# Editing an antibody Fv against a YceI family protein

The target is a YceI family protein from Sphingobacteriaceae.

Target sequence: MNFWKIDPPHSAIHFKVKHMLIATVTGLFTKFKGTVESTNGANFEDSRAEISIETNSVYTNETYRDDHLRSPEFFDAEKFPNITFSSTSLIKTKNENHFLLSGNLTIKGITKEVKLTAIYGGSVEDNGQLKAGFEVTGTISRKAFDLTYNPLMEAGGMVVSENVDILANIELVKA

Starting Fv, numbered sequentially along each chain: VH: QVQLQESGPGLVKPSETLSLTCTVSGYSITSGGSWNWIRQPFGKGLEWMGYINAAEIKSFNPSLKNRVTISRDTSKNQFSLKLSSVTAADTAVYYCARSRVLRGFDYWGQGTTVTVSS VL: DIQMTQSPSSLSASVGDRVTITCRASQDINKDLNWYQQKPGKAPKLLIYYADKLQSGVPSRFSGSGSGTDYTFTISSLQPEDIATYFCQQGFSKPYTFGGGTKLEIK

The two are predicted to dock like this:
């Protein structure tokens, strides 16, 4: 059995949305943890990932926005303190080191299957510890998770886009 | 080798919190695996309640409506269950069990009976 | 939630008989299906994991097969000590769920 833990200081979980169709607003979550467990250590294809993100750790570099994102109008972080992801499969694609990562994402108590792209960045040994890197990308719908607050312009334009791009850079340390 | 043993009160009053502890020997709960609570009402099937894994990631059965808390004490190699607002429907045998990916629940405690009664 | 339908609910057989129990999942569970034996007053014991893999220390008369949604548990030659209730369980998606059980008795 191979057991890996996310190394949070060397990892990052970001999201991006379009603002007024012309700019990108980037946010991140500063507190998270995760594991990857597999029966065959060199081949992550039989692995299962478990990720937990502290919802109240959302950061967009604007205090008023961050407080609103934590509030009942959006994430309701007090009632739903964690965003979670549990993988169900990791399947090789034609592209070298590219995988289709499928799993169940839970936000605000709502669980949806999502399909993400995971790119394996290789493994190294550092100070007797085996480390592995992954870049994970994908797109989710805010509406699917009841994240529907969007301050509309009076002229009927949406301020924030429906789709949210996810980018996670993950370093794993073998336990 | 790996052994799990449940402990806690056998009788709990309605509306109170059920609290159980599982002591693990022969394997560190921080080295790997997922550490589960599973219950079985008398004459009925098994119900997975939730787990805490070796990195303290938790998952719970949504059927329990957020009444479940699972925690651990790594210094004692123990993990614990709290089930709030209990009713007679929570009367069951409670098991702790280890799971590993694609390996099922490979080690179980002996089980402890908890009765909810005034 | 993935529903696990196990049949039969009870079964009576003679020593030496071949016994077959089936388990059907409400969706494809990709062989992440386990079988347990539970004797009266005891905890369940894992017999088969990943549909067809024999757990260490389990007699070879026990076997499993299947894929997709349909799974089968077999005892090739029933022994007196095999009196128990047998459960299937899927580990593919949370919440993990169990079949309703099959009570096996000796005639």
């Amino acid at each position: 059995m191979n057991f890996w833990k996310i190394d949070p200081p060397h990892s990052a979980i970001h999201f991006k949305v379009k603002h007024m169709l012309i700019a990108t607003v980037t946010g991140l979550f500063t507190k998270f943890k995760g594991t990857v467990e597999s029966t065959n250590g060199a081949n992550f294809e039989d692995s299962r990932a478990e990720i937990s993100i502290e919802t109240n750790s959302v950061y967009t570099n604007e205090t008023y926005r961050d407080d609103h994102l934590r509030s009942p109008e959006f994430f309701d972080a007090e009632k739903f303190p964690n965003i979670t992801f549990s993988s169900t499969s990791l399947i090789k694609t034609k592209n070298e080191n590219h995988f289709l990562l499928s799993g169940n994402l839970t936000i605000k108590g709502i669980t949806k299957e999502v399909k993400l792209t995971a790119i394996y960045g290789g493994s190294v040994e550092d100070n007797g510890q085996l480390k592995a890197g992954f870049e994970v990308t994908g797109t989710i719908s805010r509406k699917a998770f009841d994240l529907t607050y969007n301050p509309l312009m009076e002229a009927g334009g949406m301020v924030v886009s429906e789709n949210v791009d996810i980018l996670a850079n993950i370093e794993l340390v073998k336990a | 080798q790996v052994q799990l043993q449940e402990s806690g009160p056998g009788l709990v009053k309605p509306s109170e919190t059920l609290s159980l502890t599982c002591t693990v020997s022969g394997y560190s709960i921080t080295s790997g695996g997922s550490w589960n609570w599973i219950r079985q009402p008398f004459g009925k099937g098994l119900e997975w309640m939730g787990y805490i894994n070796a990195a303290e990631i938790k998952s719970f059965n949504p059927s329990l409506k957020n009444r479940v808390t699972i925690s651990r004490d790594t210094s004692k190699n123990q993990f614990s269950l709290k089930l709030s607002s209990v009713t007679a429907a929570d009367t069951a045998v409670y098991y702790c069990a280890r799971s590993r990916v694609l390996r099922g629940f490979d080690y179980w405690g002996q089980g402890t009976t908890v009765t909810v009664s005034s | 939630d993935i529903q696990m339908t196990q049949s039969p609910s009870s079964l009576s057989a003679s020593v030496g008989d071949r016994v077959t129990i089936t388990c059907r999942a409400s969706q494809d569970i990709n062989k992440d299906l386990n079988w347990y034996q539970q004797k009266p007053g005891k905890a369940p014991k894992l017999l088969i994991y990943y549909a067809d893999k024999l757990q260490s220390g389990v007699p070879s008369r026990f076997s499993g097969s299947g894929s997709g949604t349909d799974y089968t548990f077999t005892i090739s030659s029933l022994q007196p000590e095999d009196i128990a209730t047998y459960f299937c369980q899927q580990g593919f998606s949370k919440p993990y769920t169990f079949g309703g059980g099959t009570k096996l008795e000796i005639k």

All structures and outcomes here come from computational prediction, with nothing measured in a lab.

## Around target Arg48, Glu50 and Phe3

Problem: What does VL p.Gly91Asp do in CDR-L3?

Solution: It is predicted to weaken binding greatly, so the starting design remains the running best. Gly91 only grazes target Arg48, and with Asp the model finds no reliable pose. Despite the nearby positive charge, there may be no room for a side chain.

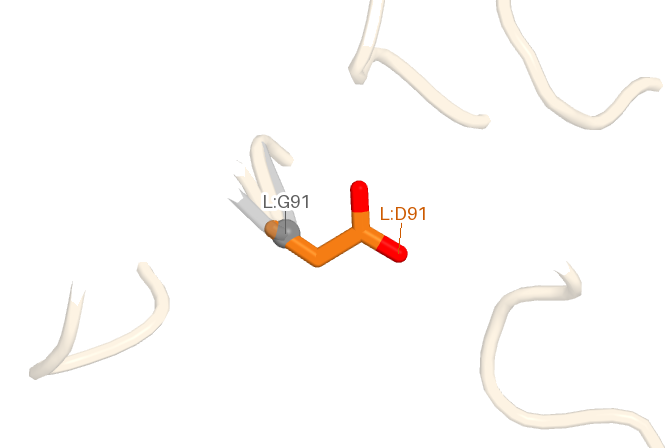
VL p.Gly91Asp is laid onto the earlier pose, old residue gray and new orange, with no target residue (blue in these close-ups) near enough to draw. Dashes in these pictures mark polar contacts in a single prediction; the text follows the consensus of the predictions, so the two can differ.

Problem: How does VH p.Ile57Tyr fare in CDR-H2?

Solution: It underperforms badly in silico and is dropped. Ile57 rests against target Lys33, Gly34, Thr35 and Glu50, whereas the Tyr variant cannot be placed with confidence. This strand surface probably fits a compact, branched side chain better than a long ring.

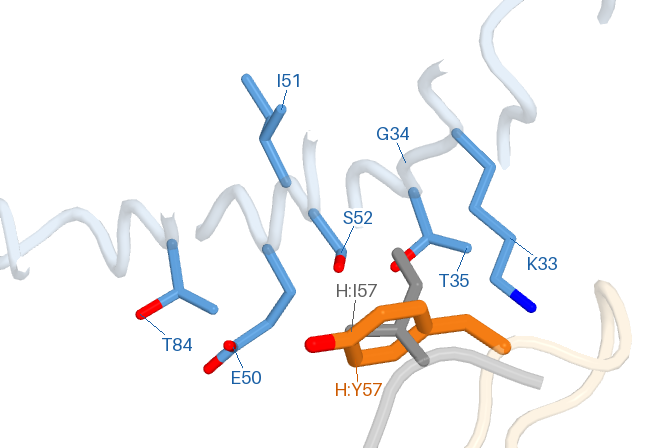
VH p.Ile57Tyr is shown with target Lys33, Gly34, Thr35 and Glu50.

Problem: What follows from VH p.Gly32Leu in CDR-H1?

Solution: Predicted binding is sharply reduced, and Gly stays. Gly32 brushes target Phe3, but Leu leaves the complex without a convincing pose. The added bulk may crowd the interface, or the loop may need glycine's backbone freedom.

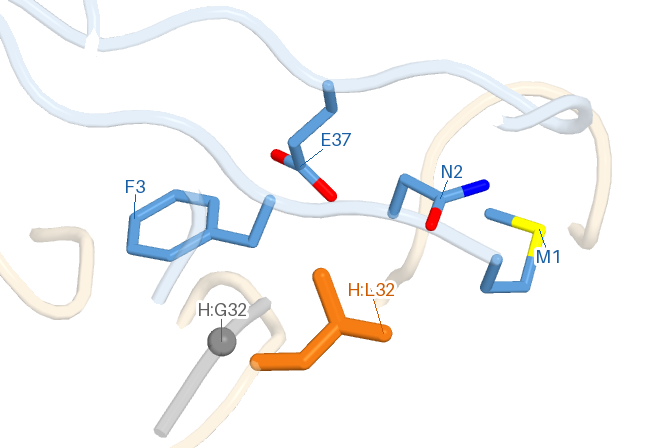
VH p.Gly32Leu appears beside target Met1, Asn2, Phe3 and Glu37.

Problem: What about the adjacent edit, VH p.Ser31Asp?

Solution: It is expected to enhance affinity and joins the running best. Both Ser and Asp make only glancing contact with target Phe3, so the contacts do not explain the gain.

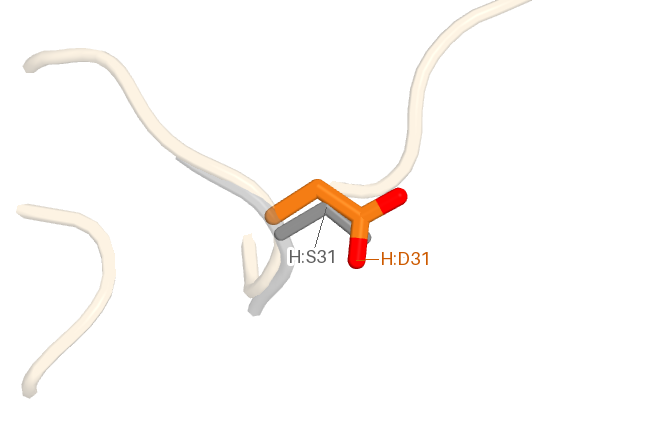
VH p.Ser31Asp is shown with no target residue close enough to draw.

## The Asp46 loop and neighbouring strands

Problem: How does VH p.Leu102Arg affect CDR-H3?

Solution: This step is predicted to strengthen binding and is carried forward. Leu102 lies against target Thr39 and Asp46. Arg gives up Thr39 but keeps the packing on Asp46 and forms a salt bridge with it, while VL Tyr96 gains a hydrogen bond to target Arg48. A long, positive side chain plausibly suits this acidic loop better than a purely hydrophobic one.

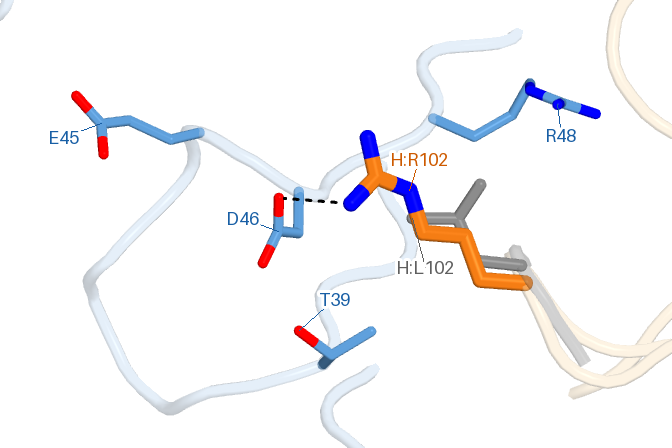
VH p.Leu102Arg is drawn with target Thr39, Glu45, Asp46 and Arg48.

Problem: What happens with VL p.Phe92Asp in CDR-L3?

Solution: It is expected to reduce affinity, so Phe stays. The ring leans on target Thr88, while Asp merely skims target Arg48. VH Arg102 also loses its salt bridge to target Asp46, and VH Thr30 gains a backbone hydrogen bond to target Lys5. Trading a broad, neutral ring for a small charge may be the cost.

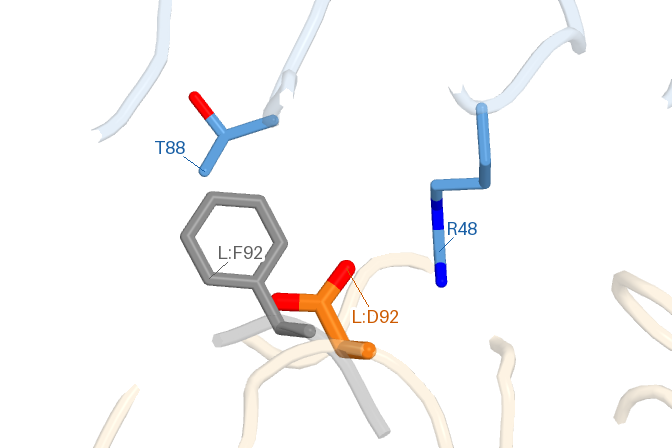
VL p.Phe92Asp is shown near target Arg48 and Thr88.

Problem: How does CDR-H2 respond to VH p.Asn53His?

Solution: The variant falls far below the running best in silico and is discarded. Asn53 hydrogen-bonds to target Thr35, but His yields no dependable pose. Its ring can form hydrogen bonds too, yet may be the wrong size or shape here.

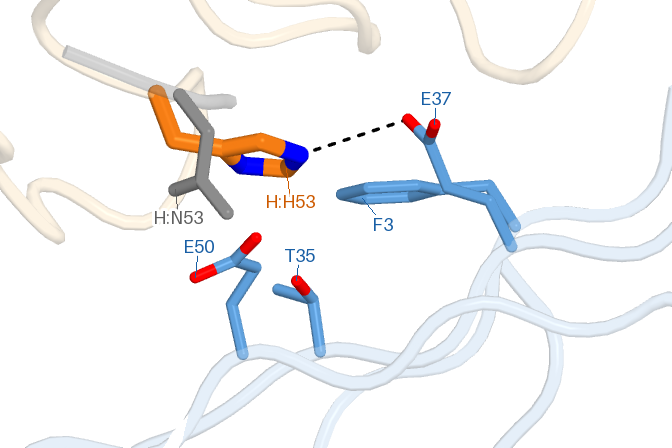
VH p.Asn53His appears with target Phe3, Thr35, Glu37 and Glu50.

Problem: And VH p.Asn53Asp, at the same position?

Solution: Predicted binding is greatly reduced, and Asn stays. Asp preserves both the shape and the hydrogen bond to target Thr35, so that contact cannot explain the drop. Its negative charge may be unwelcome near target Glu50. Together, these steps suggest a need for a small, neutral amide.

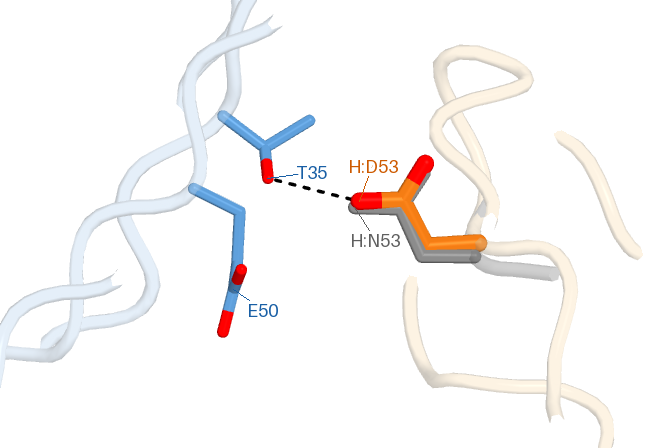
VH p.Asn53Asp is drawn beside target Thr35 and Glu50.

Problem: What does VL p.Lys94Arg change in CDR-L3?

Solution: It is predicted to weaken binding and is not kept. Like Lys, Arg forms a salt bridge with target Glu50 and a hydrogen bond with target Ser86. However, it also brings its positive charge close to target Arg48, and VL Phe92 loses its packing on target Thr88. Repulsion and disturbed packing are plausible causes.

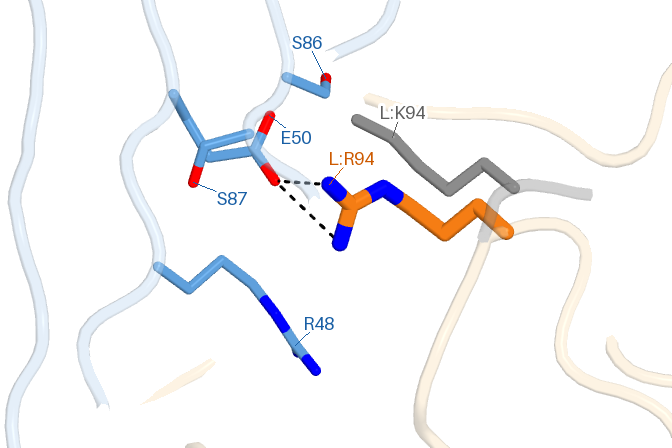
VL p.Lys94Arg is shown among target Arg48, Glu50, Ser86 and Ser87.

## The target's N-terminus and the Thr88–Asn104 patch

Problem: What is the effect of VH p.Thr30Glu in CDR-H1?

Solution: Predicted binding is essentially unchanged, and the running best stands. Glu, like Thr, is only just in reach of target Lys5 and forms no salt bridge with it. VH Arg102 loses its bridge to target Asp46, which hints that this pairing is dispensable.

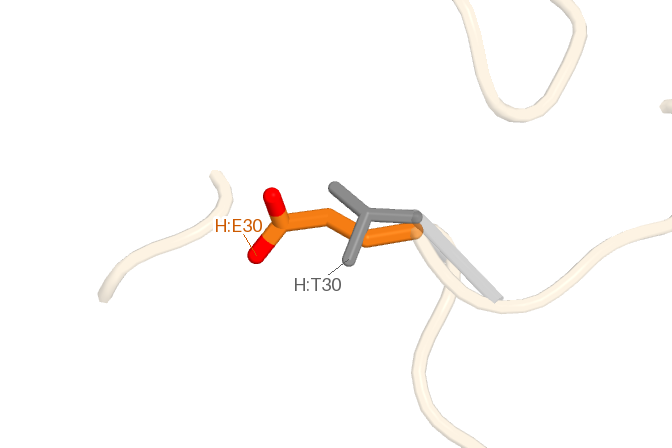
VH p.Thr30Glu is shown with no target residue within drawing range.

Problem: How does VH p.Arg100Met play out in CDR-H3?

Solution: It performs about level in silico, so Arg stays. Arg100 packs against target Met1, whereas Met only grazes target Met1 and Glu37. Neither the charge nor the closer packing seems to contribute much.

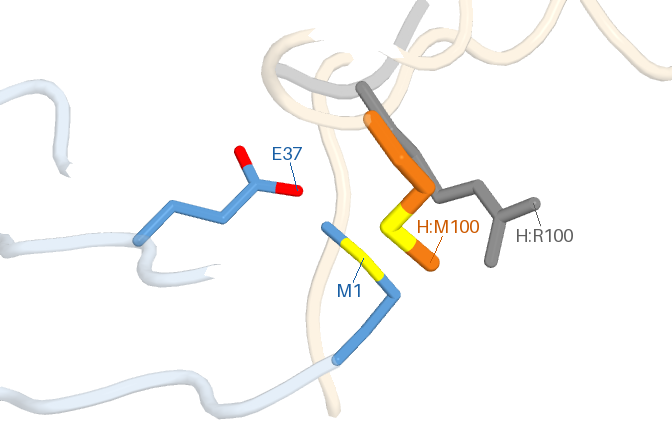
VH p.Arg100Met appears next to target Met1 and Glu37.

Problem: What comes of VL p.Ser93Thr in CDR-L3?

Solution: Expected affinity is about the same, and the edit is not adopted. Both hydroxyl side chains hydrogen-bond to target Asn104, and the extra methyl group appears to make little difference.

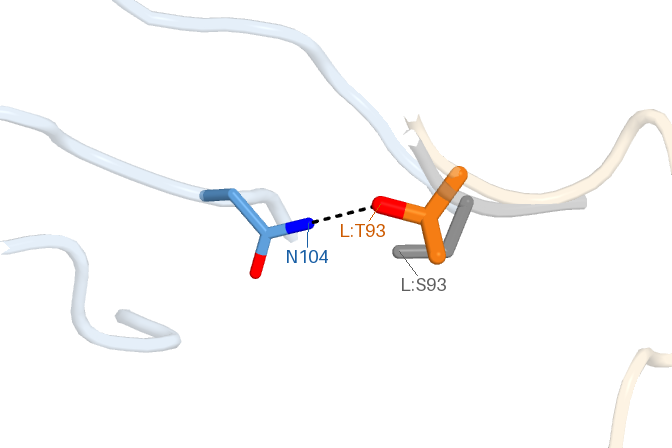
VL p.Ser93Thr is drawn with target Asn104.

Problem: How does VL p.Phe92Arg compare with the running best?

Solution: It underperforms in silico and is set aside. Arg retains the packing on target Thr88 and adds a hydrogen bond to its backbone, so the contacts alone do not account for the loss. With Asp also predicted to weaken binding, this position seems to prefer an uncharged ring to either charge.

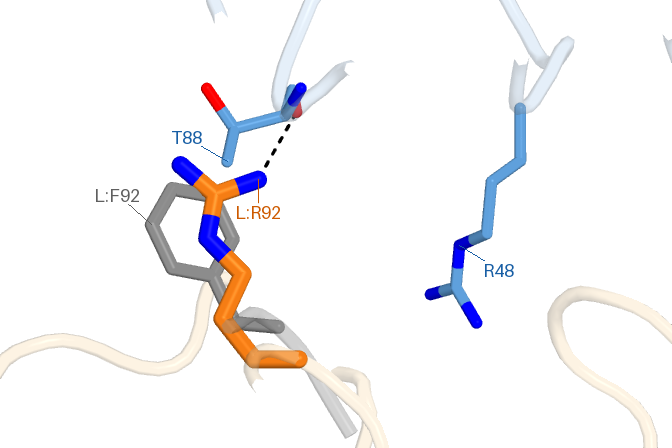
VL p.Phe92Arg is shown beside target Arg48 and Thr88.

Problem: What does VL p.Ser93Ala do?

Solution: Predicted binding is virtually unchanged, and Ser stays. Ala loses the hydrogen bond to target Asn104 and only brushes target Thr88. That bond evidently adds little, perhaps because water can satisfy the same groups.

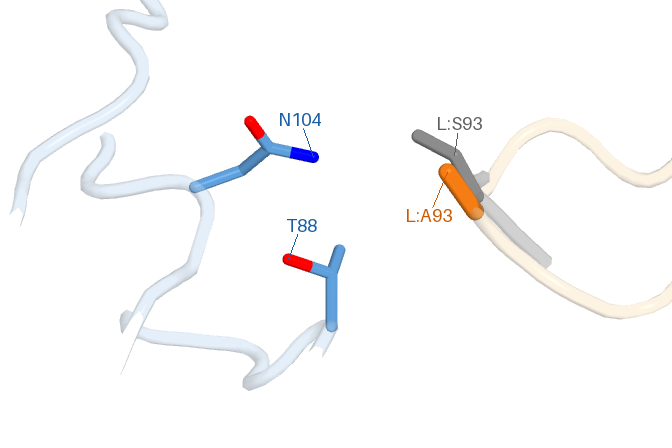
VL p.Ser93Ala appears with target Thr88 and Asn104.

## The CDR3 loops around target Arg48

Problem: What follows from VH p.Val101Gly in CDR-H3?

Solution: It outperforms the running best in silico and takes its place. Val101 packs against target Met1, Glu37, Ser38 and Arg48, with a backbone hydrogen bond to Glu37. Gly sheds the packing, keeps that bond and adds a backbone hydrogen bond to Arg48. VH Gly33 also gains one to target Glu37.

Meanwhile, VH Arg102 exchanges its salt bridge with target Asp46 for a hydrogen bond to the backbone of target Ser47, despite ending up near the like charge of target Arg48. Removing the side chain probably lets the loop settle closer and bond through its backbone.

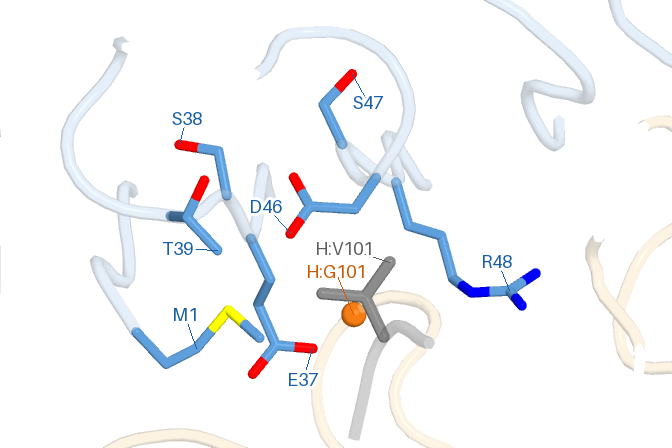
VH p.Val101Gly is shown with target Met1, Glu37, Ser38, Asp46, Ser47 and Arg48.

Problem: How does VL p.Phe92Tyr fare in CDR-L3?

Solution: Expected affinity holds roughly steady, so the edit is not carried forward. Tyr lies against target Thr88 as Phe does, and VH Arg102 gains a hydrogen bond to that residue's backbone without clear benefit. The result fits a preference for a neutral aromatic side chain.

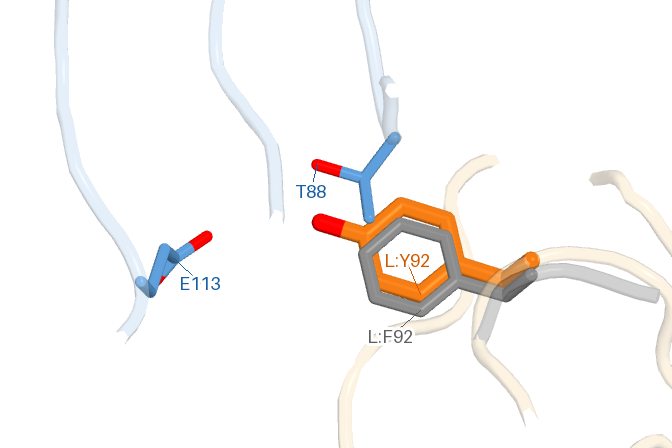
VL p.Phe92Tyr is drawn near target Thr88 and Glu113.

## The whole interface

The best design overall carries VH p.Ser31Asp, p.Val101Gly and p.Leu102Arg, with VL unchanged. Its predicted binding is greatly improved over the start, and its interface is modelled with confidence.

Final sequence: VH: QVQLQESGPGLVKPSETLSLTCTVSGYSITDGGSWNWIRQPFGKGLEWMGYINAAEIKSFNPSLKNRVTISRDTSKNQFSLKLSSVTAADTAVYYCARSRGRRGFDYWGQGTTVTVSS VL: DIQMTQSPSSLSASVGDRVTITCRASQDINKDLNWYQQKPGKAPKLLIYYADKLQSGVPSRFSGSGSGTDYTFTISSLQPEDIATYFCQQGFSKPYTFGGGTKLEIK

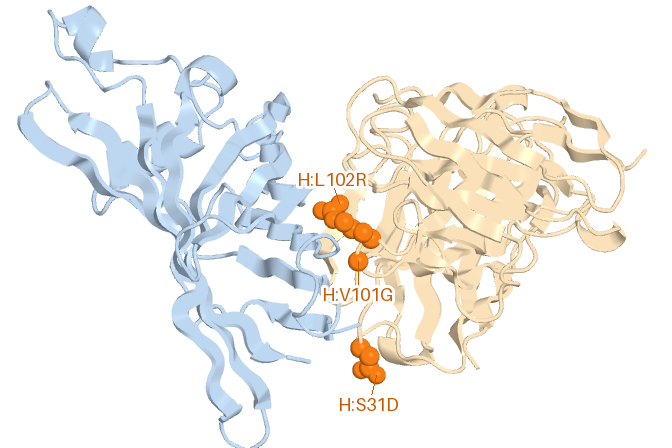
The whole final complex shows the target in pale blue and the binder in pale orange, with side chains that differ from the start as orange spheres.

## What this target wants from a binder

The predictions favor a close fit against the target's strands. In CDR-H2, that means the neutral amide of VH Asn53 at target Thr35 and compact VH Ile57 over target Lys33, Gly34 and Glu50. They also favor glycine at VH 32, VH 101 and VL 91, the latter two making backbone hydrogen bonds to target Arg48. That arginine is further held by VL Asp32 and Tyr96, which no step tests.

VH 102 is better served by Arg than Leu, ending up packed against target Asp46, Ser47, Arg48 and Thr88 and hydrogen-bonded to target Ser47 and Ser87. VL 94 favors Lys for pairing with target Glu50, and VL 92 favors Phe or Tyr against target Thr88. Asp is preferred to Ser at VH 31 for unclear reasons, while VH 30, VH 100 and VL 93 tolerate the edits tried.

The predictions argue against bulkier residues at VH 32, 53 and 57, a negative charge at VH 53 or VL 91, either charge at VL 92, and Arg at VL 94.